Side-chain changes in a nanobody against the SurA PpiC domain

The target is the PpiC domain of the chaperone SurA from Burkholderia thailandensis.

Target sequence: IVQTHVRHILLRVGEGKSESQARQQLIDIRRQIEAGGDFEKFARTYSQDGSASQGGDLGWISPGETVPEFERAMNALQDGQVSNPVRTEYGYHLIQVLG

Starting nanobody, numbered sequentially along the chain: QVQLQESGGGLVQPGGSLRLSCAASGFTFSDYFMSWVRQAPGEGREWVSDINWNGAITFYADSVKGRFTIARDNVKNTLYLLMDSLKSDDTAVYYCAREEGHSRVRRRPKYHWGQGTQVTVSS

The predicted pose of the binder on its target:
Amino acid sequence: IVQTHVRHILLRVGEGKSESQARQQLIDIRRQIEAGGDFEKFARTYSQDGSASQGGDLGWISPGETVPEFERAMNALQDGQVSNPVRTEYGYHLIQVLG
Amino acid sequence: QVQLQESGGGLVQPGGSLRLSCAASGFTFSDYFMSWVRQAPGEGREWVSDINWNGAITFYADSVKGRFTIARDNVKNTLYLLMDSLKSDDTAVYYCAREEGHSRVRRRPKYHWGQGTQVTVSS
Repeated sequence: IVQTHVRHILLRVGEGKSESQARQQLIDIRRQIEAGGDFEKFARTYSQDGSASQGGDLGWISPGETVPEFERAMNALQDGQVSNPVRTEYGYHLIQVLG
Repeated sequence: QVQLQESGGGLVQPGGSLRLSCAASGFTFSDYFMSWVRQAPGEGREWVSDINWNGAITFYADSVKGRFTIARDNVKNTLYLLMDSLKSDDTAVYYCAREEGHSRVRRRPKYHWGQGTQVTVSS
């Protein structure tokens, strides 16, 4: 079984944050990361998942562990690559594969 | 051993207020999102509110917005739920909950639950 080391930043959609606000905020964050910004710092600051305090780190993820939309996006990434915003039932995710 | 101990429940009249507390031990409290979940008699569990690890971001179910406030004290390792303008529909056992694993990406999120504290709103 092949596992993937992955981290992410989650912005929830609903009260206080619309679909477009969440998506746009992640686009802005991705742009800053691509320009040399620190993914872990952005996760600690903005992520609304429990992994935020660990810089968004999800550890090694097995096939079938995550919701389908997340898994498909994660599997399409090269090592080190940061995704575009990905929609799941939890909100919008910015995903980076680390290995 | 993860432990969550709720307190502060009781009998209150409609329109009244209560403050629930949840004492946490056995884990690094400030690393985790925390939740309140309630269960009315004969019902399934209903999510009430979430708070992120440092308390900066809160979420509420529509049924409690404007009436309930979630808060945490990371020095005392305590989660709070301040309940105002209570209604009979708020009658339930209230549980403090910690999400297990990296829950907001998983197909089957798991929680560690407290023992619960009874809130009864009756005239």

All structures and effects on binding are computed predictions that have not been tested by experiment.

1. In the binder's CDR2, D50 forms a salt bridge with target R12. How does D50->A compare with the starting design in affinity? Result: It is predicted to fall short. The variant cannot be placed reliably on the target. Alanine has no charge to pair with R12, which probably explains the loss.

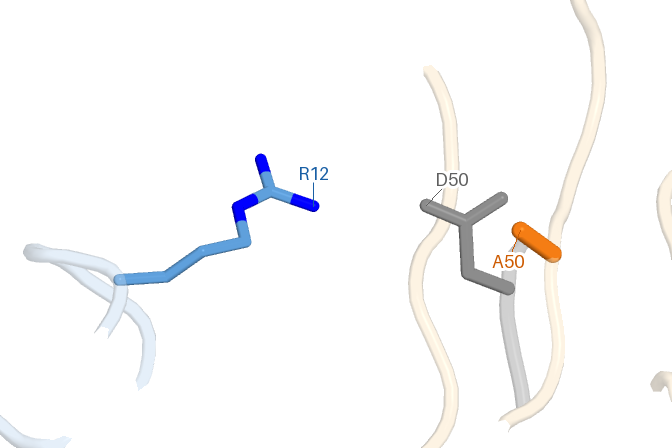
D50->A beside target R12, with the old side chain gray, the new one orange and target residues blue. Only one of the repeated predictions is pictured each time, with dashes for its possible hydrogen bonds; the text goes by what most predictions agree on, which may be fewer bonds.

2. R104, in CDR3, lies against target L10, R12, D49 and Y90 and has a backbone hydrogen bond to D49. Does R104->F gain or lose affinity? Result: It loses predicted affinity, and its binding position is uncertain. Removing a positive charge near target R12 might seem helpful, but the neighboring acidic D49 may favor arginine.

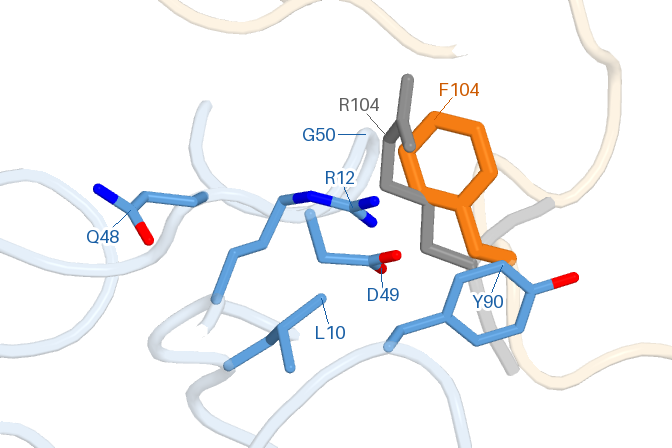
R104->F among target L10, R12, D49 and Y90.

3. Does R104->L, which offers an aliphatic side chain to the same target patch, impair binding? Result: Yes, predicted binding is impaired. No dependable model of the complex emerges. Leucine, like phenylalanine, is nonpolar, so hydrophobicity alone seems a poor substitute for arginine's reach and charge.

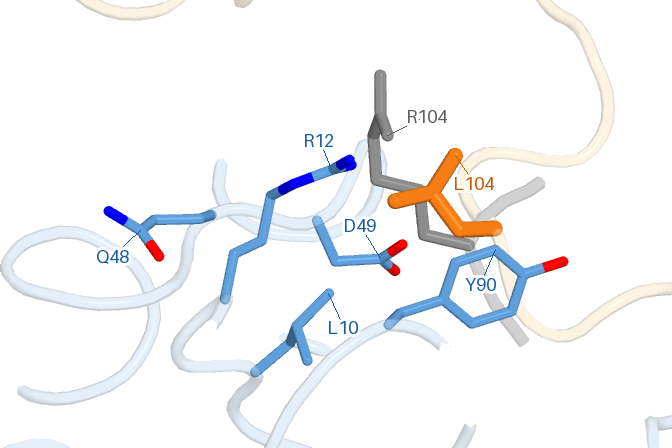
R104->L among target L10, R12, D49 and Y90.

4. F59, in CDR2, rests against target R12 and Q48. Does F59->E compromise binding? Result: No, it is predicted to roughly match the starting design, which remains the best design so far. Glutamate gives up the Q48 contact but still touches R12 and adds a salt bridge to it. The new charge pair may offset the lost packing.

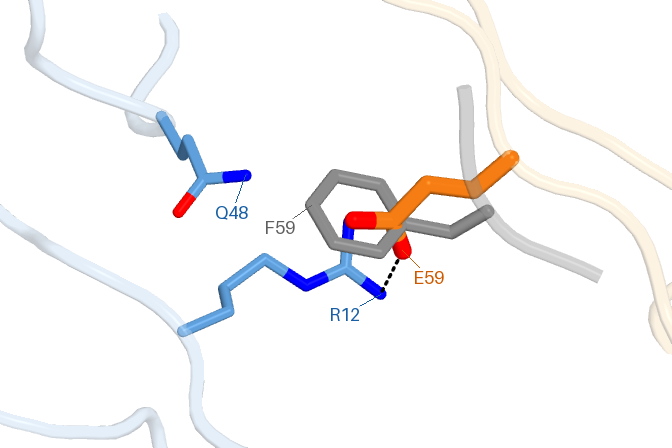
F59->E beside target R12 and Q48.

5. V105, in CDR3, nestles against target L58, T66 and F70, and its backbone hydrogen-bonds to that of target V67. Should V105->I be considered a gain-of-binding variant? Result: No, it is predicted to lose binding. Its contacts cannot be assigned with confidence, but this largely nonpolar site may lack room for an extra carbon.

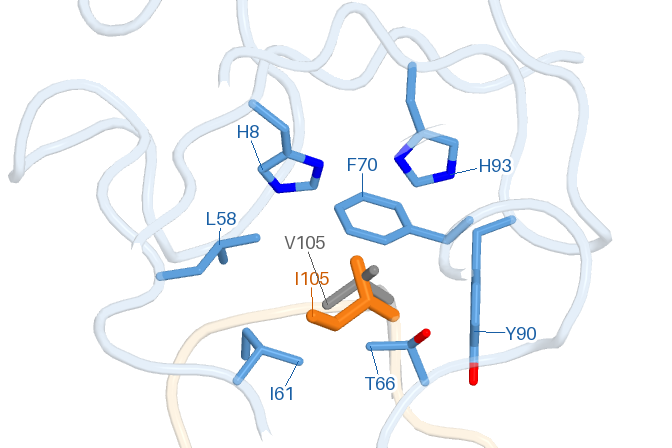
V105->I among target H8, L58, T66, F70 and H93.

6. W53, in CDR2, leans on the target's helical residues R44 and S53. How does W53->Q compare with the best design so far? Result: Its computed affinity falls short. The modeling leaves its placement unresolved. A flexible polar side chain probably cannot replace the broad packing surface of an aromatic ring.

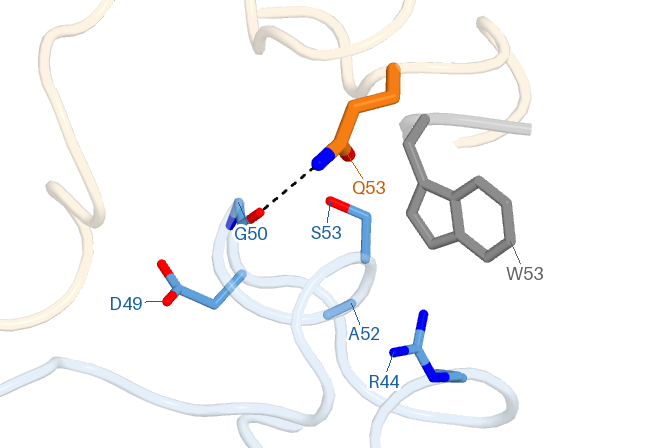
W53->Q near target R44, A52 and S53.

7. H102, in CDR3, touches target L58 and hydrogen-bonds to its backbone, while binder R104 meets target L10, R12, D49 and Y90. Does H102->R/R104->Y gain or lose affinity? Result: It is expected to lose affinity. There is no trustworthy bound structure to interpret, and the loss cannot be assigned to either change alone.

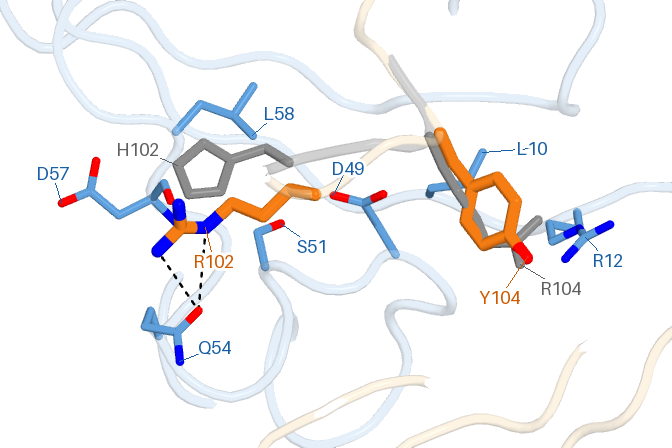
H102->R/R104->Y with target L10, R12, D49 and L58.

8. R106, in CDR3, makes a salt bridge with target E65 and a backbone hydrogen bond to target Y90. Does R106->G impair binding? Result: Yes, modeled binding is impaired, so the starting design still stands. How the variant sits on the target is unclear. Glycine removes the charge, but it also frees the backbone, and a looser loop may be the real cost.

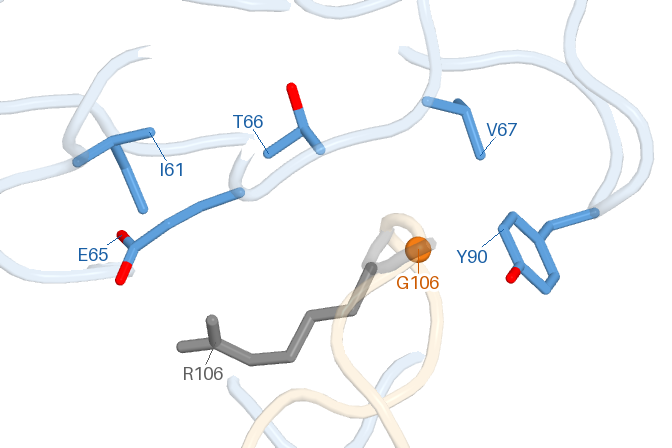
R106->G near target E65, T66, V67 and Y90.

9. H102->G removes the binder side chain that touches and hydrogen-bonds to target L58. Does it compromise binding relative to the best design so far? Result: No, it is a large predicted improvement and is carried forward. The backbones of binder G102 and S103 now hydrogen-bond to target D49, and binder V105 gains contact with target H8 and H93, although binder R107 loses its salt bridge to target E71. Glycine's small size and backbone freedom probably let the loop settle more closely against the target.

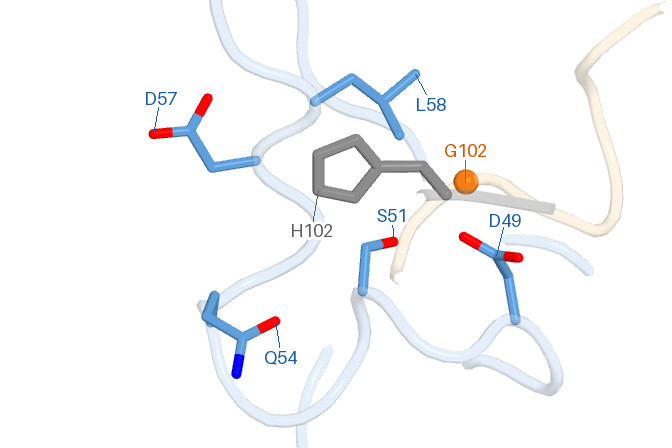
H102->G near target D49, S51 and L58.

10. Next door in CDR3, G101 only grazes target D49, G50 and S51. Is G101->P a gain-of-binding variant? Result: Yes, it gains predicted binding and becomes the best design so far. Proline rests against S51, while the hydrogen bond from binder S103 to target D49 drops out. A compact residue less flexible than glycine may help steady this part of the loop.

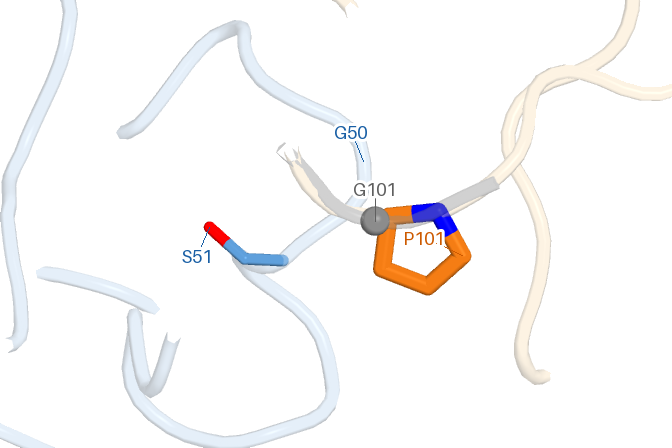
G101->P beside target G50 and S51.

11. D31, in CDR1, has a backbone hydrogen bond to target S53. Binder W53 contacts target R44 and S53 and, in the current design, hydrogen-bonds to the R44 backbone. How does D31->I/W53->Y compare with the best design so far? Result: It is predicted to outperform it, and both changes are kept. Both hydrogen bonds persist, and the tyrosine ring lies against target A52 and S53. A better ring fit or the replacement of aspartate could be responsible, but neither change is tested alone.

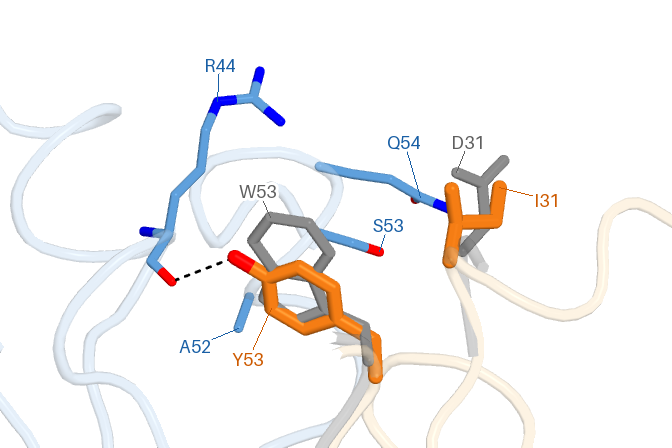
D31->I/W53->Y with target R44, A52, S53 and Q54.

12. Binder R106 still pairs with target E65 and bonds through its backbone to target Y90. Does R106->S gain or lose affinity? Result: It gains computed affinity and is carried forward. The salt bridge goes, the backbone bond stays, and new packing appears between binder R107 and target G64 and E65, and between binder P101 and target G50. The charge pair thus seems dispensable. Serine may let its neighbors approach the target without loosening the backbone as glycine would.

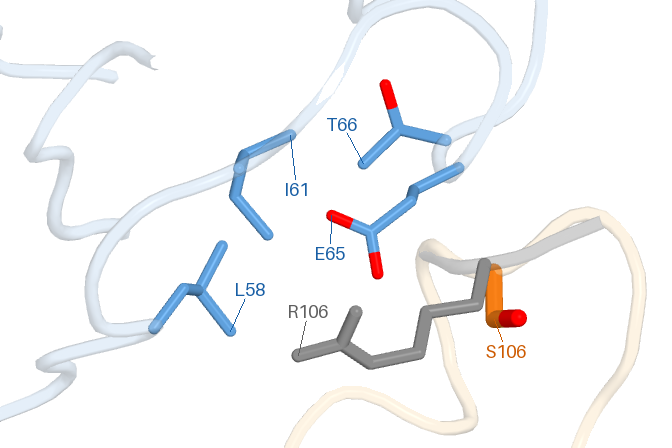
R106->S near target L58, I61, E65 and T66.

13. F33, in CDR1, covers target Q48, D49, G50 and A52. Does F33->W impair binding? Result: Yes, predicted binding is severely impaired. Tryptophan reaches target R12 and hydrogen-bonds to the D49 backbone, but it loses A52, and binder P101 loses its packing with G50. The larger ring probably disturbs a close fit, at a cost the added hydrogen bond cannot repay.

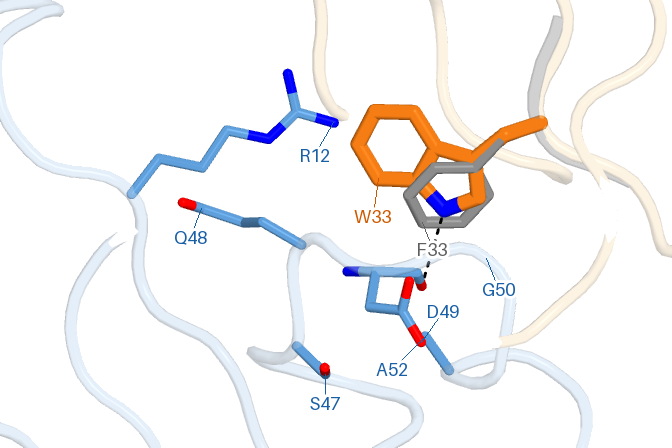
F33->W among target R12, Q48, D49, G50 and A52.

14. Binder Y53 lies against target A52 and S53 and hydrogen-bonds to the backbone of target R44. Does Y53->D compromise binding? Result: Yes, it compromises predicted binding. Aspartate merely brushes S53, and binder F33 also loses contact with A52. A new backbone hydrogen bond from binder Y60 to target E15 apparently does not compensate. As with glutamine, the likely problem is the missing aromatic ring.

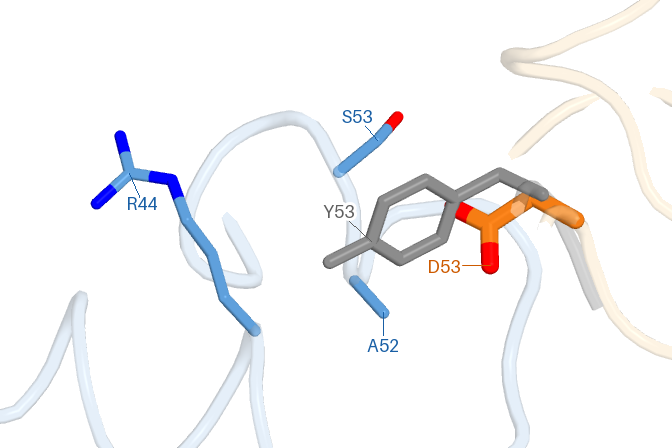
Y53->D beside target R44, A52 and S53.

15. Binder P101 sits against target G50 and S51. Should P101->S be considered a gain-of-binding variant? Result: No, the predicted effect is about neutral, and proline stays. Serine makes only glancing contact with target G50, S51 and Q54. Proline's ring and packing therefore seem inessential, and a small residue other than glycine may be enough.

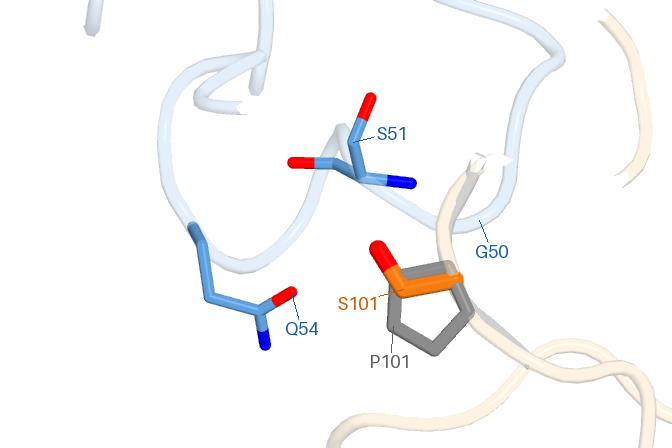
P101->S beside target G50, S51 and Q54.

16. With its loop now altered, binder R104 still contacts target L10, R12, D49 and Y90. How does R104->F compare with the best design so far in this setting? Result: It again falls short in predicted affinity. Phenylalanine keeps those contacts and the backbone bond to D49, so local packing does not explain the loss. The missing positive charge near D49 may matter, as may a lost salt bridge between binder framework residue K65 and target E15.

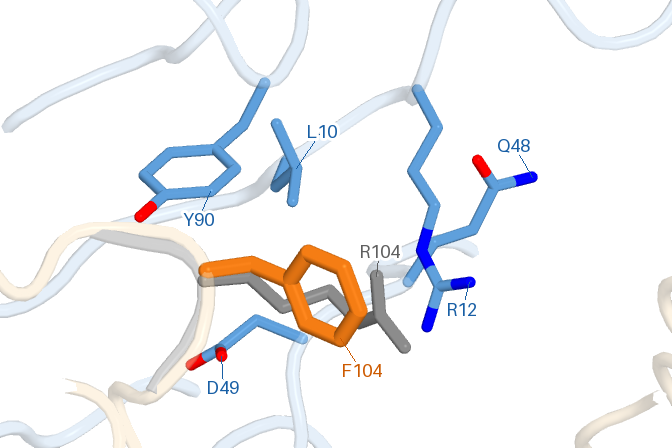
R104->F with target L10, R12, Q48, D49 and Y90.

17. Binder F33 covers target Q48, D49, G50 and A52, while E99, in CDR3, holds a negative charge near that of D49. Does F33->Y/E99->H gain or lose affinity? Result: It loses modeled affinity, and neither change is kept. Histidine removes the like-charge pairing but makes no lasting target contact. Tyrosine misses A52, and binder P101 no longer packs against G50. The resemblance to F33->W suggests crowding at position 33, although the two changes cannot be separated.

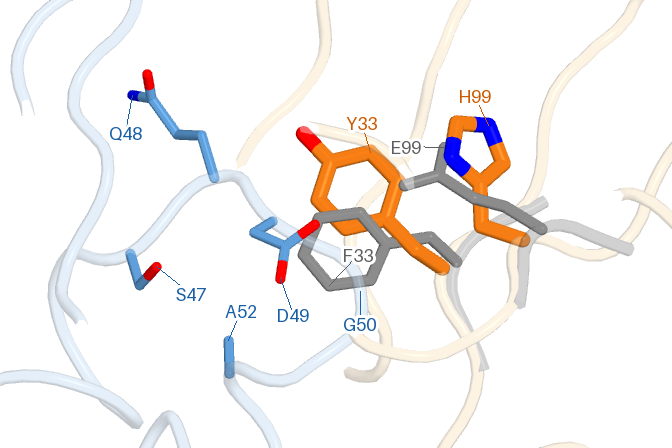
F33->Y/E99->H with target Q48, D49, G50 and A52.

The best design overall carries D31->I/W53->Y/G101->P/H102->G/R106->S. It is predicted to bind far better than the starting design, and its interface is modeled with confidence.

Final sequence: QVQLQESGGGLVQPGGSLRLSCAASGFTFSIYFMSWVRQAPGEGREWVSDINYNGAITFYADSVKGRFTIARDNVKNTLYLLMDSLKSDDTAVYYCAREEPGSRVSRRPKYHWGQGTQVTVSS

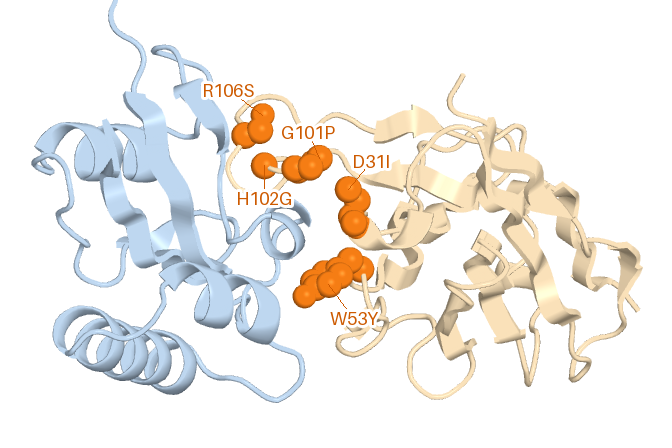
The final complex, with the target pale blue, the binder pale orange and side chains that differ from the start as orange spheres.

The predictions favor a binder whose CDR3 lies close to the target and makes backbone hydrogen bonds to target D49, E65, V67 and Y90. That fit is best served by glycine at binder position 102, proline or serine at 101, and serine at 106. Within the loop, arginine at 104 suits the target patch of L10, R12, D49 and Y90, and valine at 105 suits the site lined by target H8, L58, T66, F70 and H93. Binder R107, which is never varied, runs along target G64 to P68 and pairs with target E71 in the final model.

Outside CDR3, the predictions favor phenylalanine at binder position 33, aspartate at 50 facing target R12, and an aromatic ring at 53, while 59 accepts phenylalanine or glutamate. They argue against a larger ring at 33, alanine at 50, glutamine or aspartate at 53, nonpolar replacements at 104, extra bulk at 105 and glycine at 106.